A tyrosine on one of the target's helices lay beneath much of the starting binder. The target was a VapC family toxin of a type II toxin-antitoxin system from Pseudomonadota, and the design was a 63-residue minibinder. Binding was never measured; every structure and outcome here was computed.

Target: MMPAVPTFLDSGVLMAAFQGNSEAHALARQIIDDPQREFLLSDLVRLEVLPKAVYHNRTDEVYFYEAVFESALTVASTDPKSVDRALALAKQYGLGAVDACLAEAAITLNAHEFVTTERPSKAYFRLNGTTSTRFISIAELAP

Starting binder: SRLERSLAKLRELVGQGRDDVNEPEVAAALEGVTFTELVEVAPEFPSDDTLRFLKDFREMQRQ

Computed backbone of the complex, before any changes:
């Protein structure tokens, strides 16, 4: 049995996987289709992707996100303690509010990888080497 | 295409109420199908619980 790879997915990865013909689309689908990867997500990722799709009646998009969330190993909750941990990360590494909460969730869930569509110059990547979670841009998975 | 035939077979099986991913004929039809490919067609299945089918499929792949 091959070891599982707990993989936190940011909102950009979910959106890229839903639709498109870009390299990001293909790479996002490869991540989601990898049977060794166990999806880790957060309530904040749900909040970022689902409401606009519902409001605009994008039923295929809604179904796609619901399928990914239903199949996730864990969906982290946000509460005052998780916010306090995220605040500490944001202060130390200059993260935006949502980014800090997602990074905190991935670290707390012991994600092996945090996958994002953000460019490598983004603040997420300052966390590499400070935690066991490896923050990677989806572009790094390109051949 | 082989993928189109596999997905058509899955629609037929699910329409008959055969939605156990571990049943040999269902598992055979799922062979080589990726999660995102299945998500794209599952809304067309004559079933009101396709999200559970997808979850079961994903859990089967992890084993």

That tyrosine, target Y63, touched binder helices 3 and 4. Helix 3 also met target R29, I32 and D33, while helix 4 ran past target E70 and S71 to the loop and strand spanning D34 to F39. Each trial was compared with the reference, the best design up to that point, initially the starting binder.

## Trial 1

With T34I/L51F/K55I/R58K, the complex was predicted to form far less readily. Binder T34 had hydrogen-bonded to target D33, L51 and K55 had rested on the Y63 helix, and R58 had bonded to the target backbone. The variant could not be placed reliably, so its contacts offered no explanation.

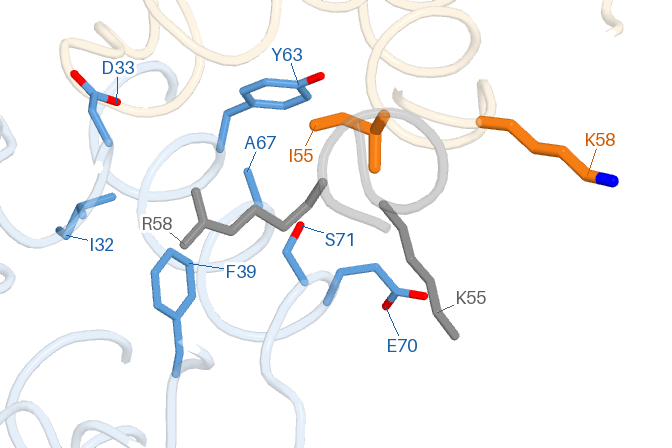
R58K and K55I laid onto the reference pose near target I32, F39, E70 and S71, with old side chains gray, new ones orange and target residues blue. The close-ups each come from a single predicted structure, whose polar contacts are dashed; only those that persist from model to model count as bonds in the text.

## Trial 2

When L51H/L54S/K55H/R62D was introduced, modelled binding was greatly weakened. Binder H51 added a hydrogen bond to the backbone of target Y63, but S54 only grazed the tyrosine that leucine had covered. Binder D62 put a negative charge beside target E38, formerly the arginine's salt-bridge partner. Lost packing and repulsion may both have contributed.

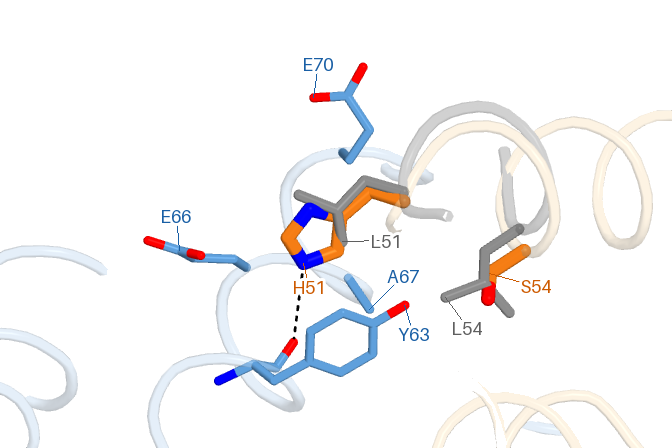
L51H and L54S beside target Y63, E66, A67 and E70.

## Trial 3

R58K was tried alone, and the predicted outcome was essentially no change. Binder R58 had hydrogen-bonded to the backbone of target I32, D34 and R37 while lying against F39 and S71. Lysine kept all but the I32 bond, suggesting that either long, positive donor suited these backbone carbonyls.

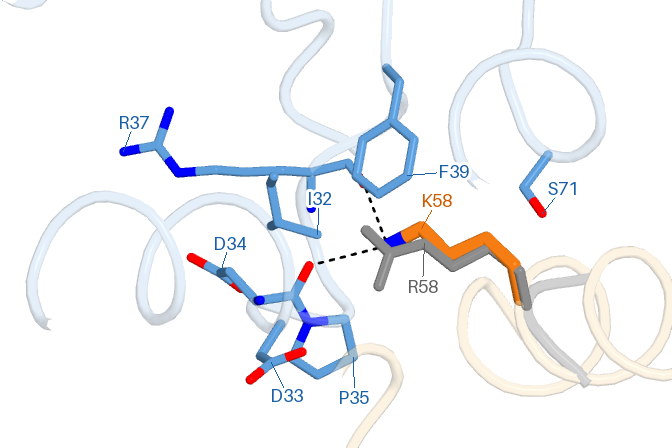
R58K with target I32, D34, R37, F39 and S71.

## Trial 4

The R58E variant was expected to be far less able to bind. Binder E58 touched only target S71, and the hydrogen bond from binder T50 to target Y63 also disappeared. A carboxylate cannot donate hydrogen bonds to carbonyls, which probably explained why it fared so differently from lysine.

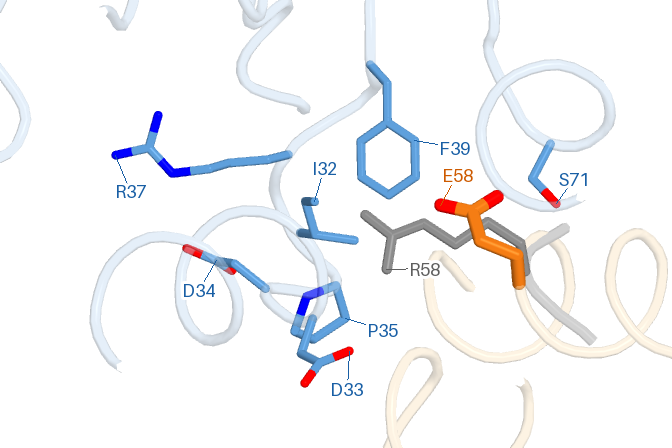
R58E with target I32, D34, R37, F39 and S71.

## Trial 5

Predicted affinity for F35M/L51R/K55R/R58M fell sharply. Binder F35 had sat against target I32, A67 and S71, and methionine at binder position 58 could not supply arginine's backbone bonds. No dependable pose emerged, leaving the cause unresolved.

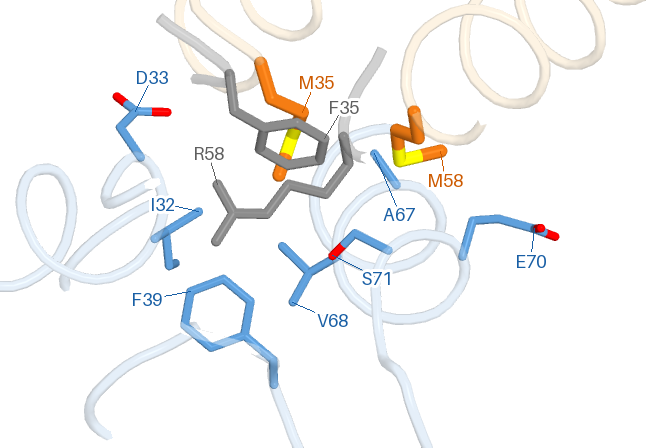
F35M and R58M near target I32, F39, A67 and S71.

## Trial 6

Following F35W/E40Q/L51V/K55R, computed binding was reduced. Binder W35 reached further, to target F39 and V68, and R55 bonded to the backbone of target E70. However, binder Q40 gave up the salt bridge to target R29, and the shorter V51 left target Y63, E66 and A67 for E70. These losses may have outweighed the gains.

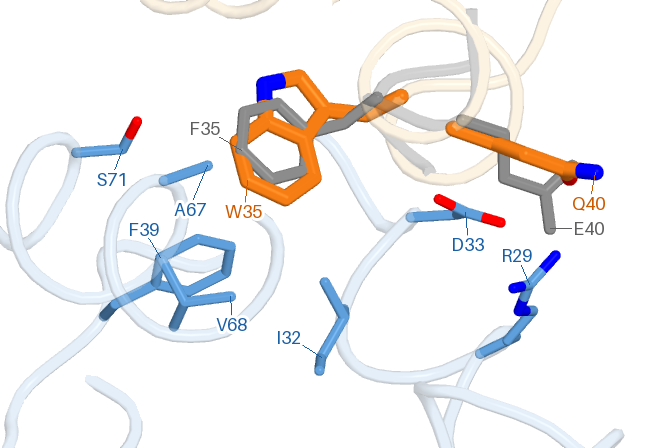
F35W and E40Q with target R29, I32, F39 and V68.

## Trial 7

With L54Y, the complex was predicted to form much less readily. Binder L54 had leaned on target Y63; tyrosine hydrogen-bonded to it and reached A67 too. Meanwhile, binder T50 lost its own bond to target Y63, and R58 left target S71. The larger ring seemed to gain contacts at its neighbors' expense.

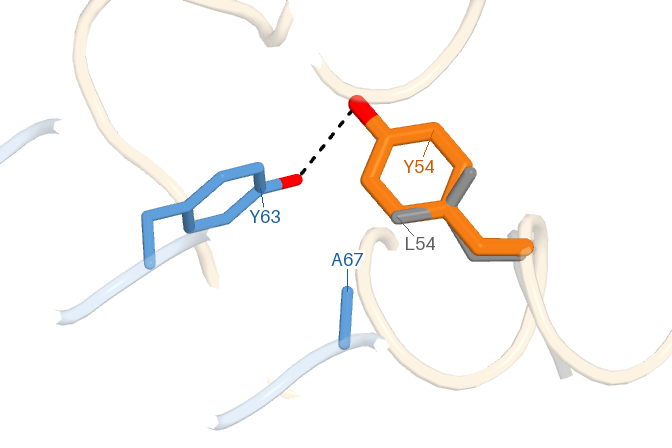
L54Y beside target Y63 and A67.

## Trial 8

When P43K was introduced, predicted binding improved. Binder P43 had touched only target Y63. Lysine kept that contact and formed a salt bridge with target D60, while binder P46 settled against the tyrosine. A hydrocarbon stem with a positive tip plausibly suited an aromatic ring next to an acid. P43K was carried forward as the reference.

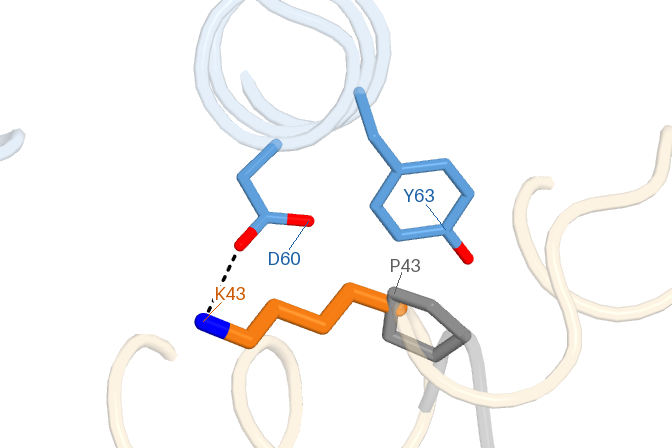
P43K with target D60 and Y63.

## Trial 9

The next replacements were D19L/E37Q/D56N/R58K, and the computed outcome was an improvement. Binder K58 bonded to the backbone of target D34 and R37, as in trial 3, and binder F35 gained contact with target F39 and V68. Binder positions 19, 37 and 56 made no lasting contact before or after. Removing their acids might have eased repulsion from this acidic site, but no single replacement could be credited. All four entered the reference.

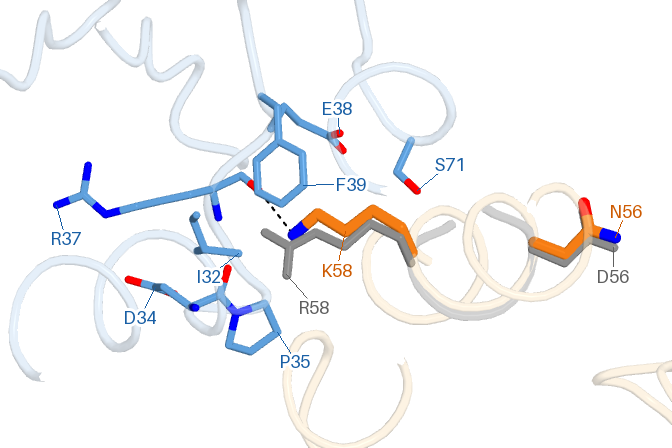
R58K and D56N, with target D34, R37, F39 and S71.

## Trial 10

The N56D reversion was expected to leave the binder about as able to bind. Neither side chain stayed in contact with the target, so the previous gain apparently did not depend on binder N56. The reference kept asparagine.

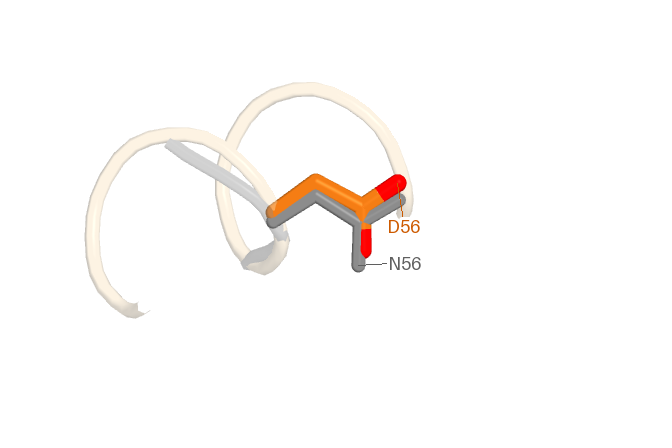
N56D, with no target residue close enough to be drawn.

## Trial 11

Predicted affinity for Q63W stayed about the same. The binder's terminal glutamine had only brushed target M1, whereas tryptophan lay against it. A contact between two chain ends, both probably mobile, seemed to add little and was not retained.

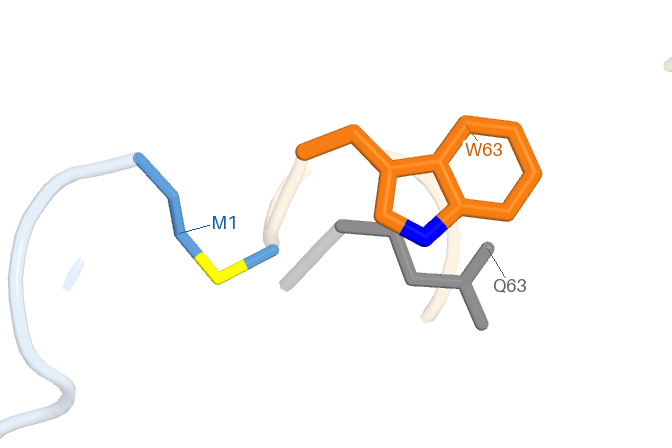
Q63W beside target M1.

## Trial 12

Following L51I/L54I/K55E/R62K, modelled binding was essentially unaltered. Both binder isoleucines preserved the leucines' contacts with the Y63 helix and extended them slightly, and K62 kept the salt bridge to target E38. Binder E55 brought a like charge near target E70, yet the combination tolerated it. The reference was unchanged.

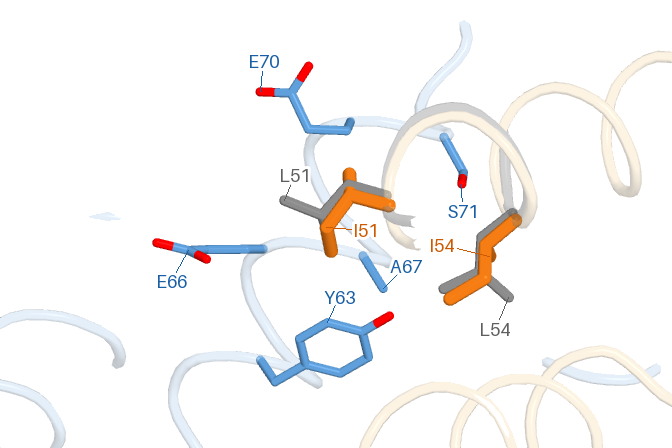
L51I and L54I against target Y63, E66, A67 and E70.

## Trial 13

With E40Q/K43Q/P46Y/L51Q, the complex was predicted to form less readily. The glutamines at binder positions 40 and 43 removed the salt bridges to target R29 and D60. Binder Y46 reached target T59, and Q51 bonded to the backbone of target Y63 and A67, but these additions apparently could not make up for the lost charge pairs.

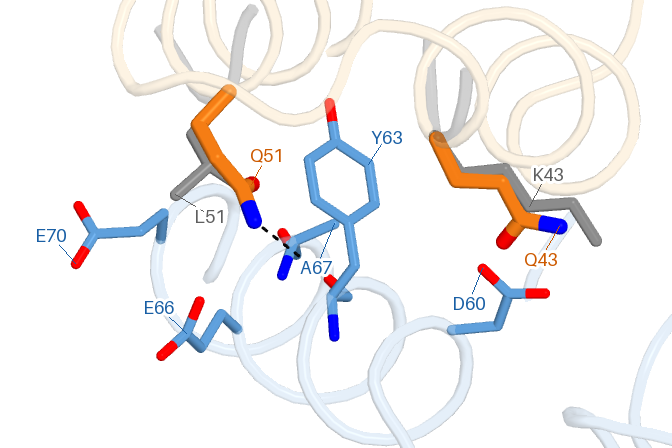
L51Q and K43Q with target D60, Y63, E66 and A67.

## Trial 14

When R62K was introduced alone, predicted binding was left essentially unchanged. Like arginine, binder K62 lay against target E38 and formed a salt bridge with it. Either positive side chain appeared adequate, and the reference kept arginine.

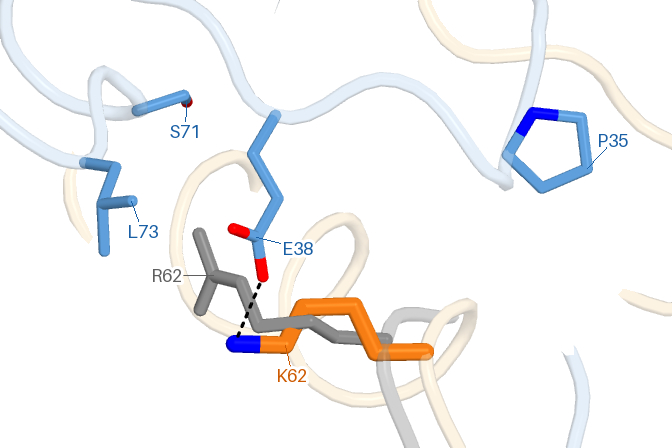
R62K near target P35, E38, S71 and L73.

## Trial 15

The next replacement was F35T, and the computed outcome was a large decline. Binder F35 had nestled among target I32, F39, A67, V68 and S71. Threonine retained only the I32 contact and the main-chain bond to target D33. It was probably too small and polar to fill this mostly hydrophobic hollow.

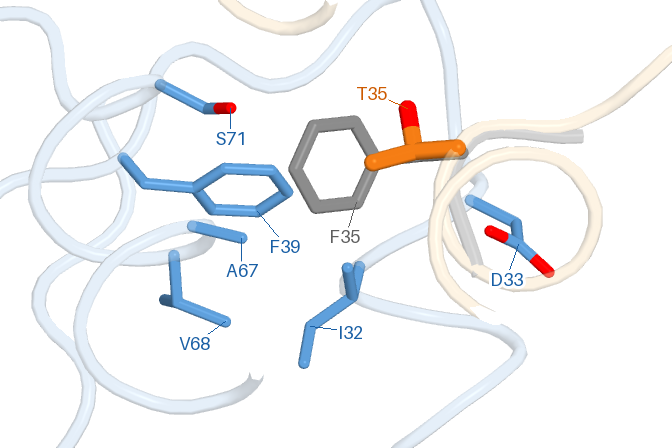
F35T among target I32, F39, A67, V68 and S71.

## Trial 16

The K55I variant was expected to be much less able to bind. Binder I55 still touched target E70 but lost S71, and binder K58 lost its bond to target D34. The same losses had been tolerated with E55 in trial 12, so the contacts did not explain the drop. This position may have preferred a polar side chain of either charge.

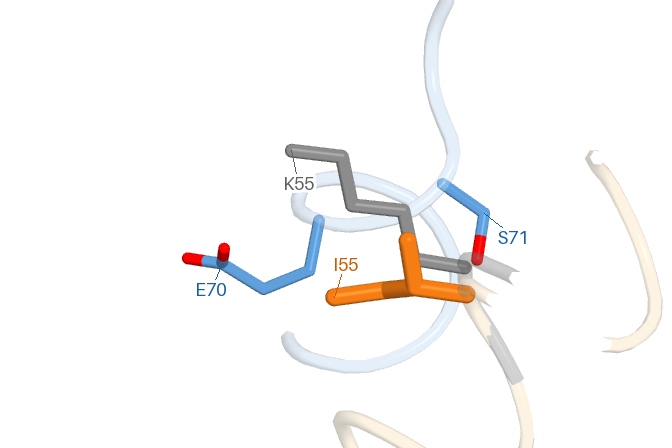
K55I beside target E70 and S71.

## Trial 17

Predicted affinity for A42G/K43E/K58Y/R62K went down. Binder G42 nearly lost touch with target Y63, and E43 faced target D60 with a like charge. Binder Y58 bonded to the backbone of target R37 and F39, while K62 left target E38 for the backbone of D34, P35 and R37. The charge reversal was a plausible cause, though it was not isolated.

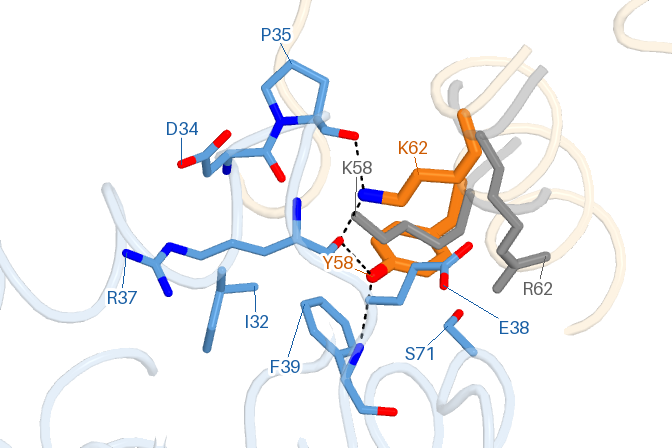
K58Y and R62K with target D34, P35, R37, E38 and F39.

## Trial 18

Following T34Y/F35I/A42F/R62Q, modelled binding was greatly reduced. Binder Y34 lost threonine's hydrogen bond to target D33, Q62 lost the salt bridge to target E38, and F42 touched only target Y63, as alanine had. Binder I35 made none of phenylalanine's side-chain contacts, echoing trial 15 and suggesting that hydrophobicity alone was insufficient there.

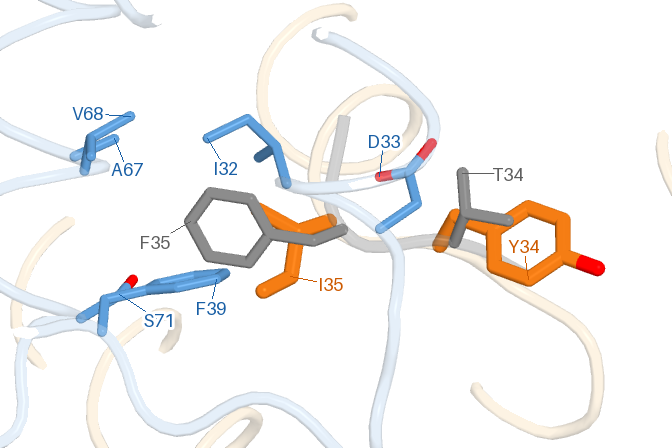
F35I and T34Y with target I32, D33, F39 and V68.

## Trial 19

With T36K/E40D/K43I/T50M, the complex was predicted to form less readily. Binder K36 reached target F18, but lost threonine's side-chain bond to target D33 and brought positive charge near R29. The shorter binder D40 no longer reached target R29, I43 could not pair with target D60, and M50 touched target Y63 without a hydrogen bond. Any of these polar losses could have mattered.

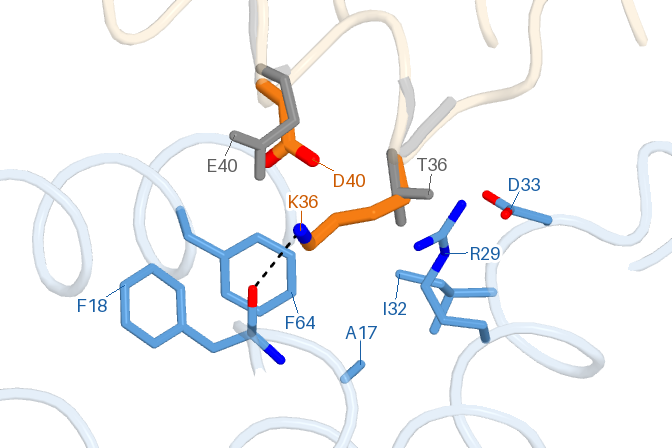
T36K and E40D near target F18, R29, I32, D33 and F64.

## What the predictions favored

The best design was the reference from trial 9, carrying D19L/E37Q/P43K/D56N/R58K. It was predicted to bind far better than the starting binder, with a confidently modelled interface.

Final binder: SRLERSLAKLRELVGQGRLDVNEPEVAAALEGVTFTQLVEVAKEFPSDDTLRFLKNFKEMQRQ

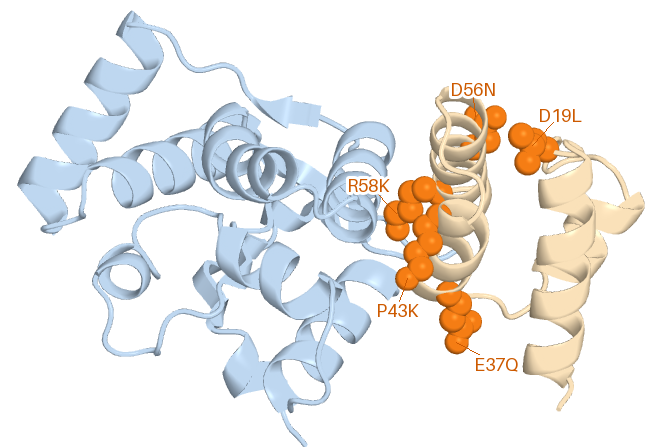
The final complex, with the target pale blue, the binder pale orange and side chains differing from the start as orange spheres.

The predictions favored phenylalanine at binder position 35, filling the hollow among target I32, F39, A67 and V68. Around target Y63, they favored leucine or isoleucine at binder positions 51 and 54, with V39, A42 and P46 adding cover. Positive side chains suited binder position 43, facing target D60; position 58, donating to the target backbone at D34 and R37; and position 62, facing target E38. Binder position 55 appeared to need a polar side chain.

The best design also kept binder T34 and T36 bonded to target D33, T50 bonded to target Y63, and E40 paired with target R29, although these were only ever replaced in combinations. The clearest things to avoid, each predicted to be very costly alone, were threonine at binder position 35, tyrosine at 54, isoleucine at 55 and glutamate at 58. Acids at binder positions 43 and 62 also looked unfavorable, on the weaker evidence of combined replacements.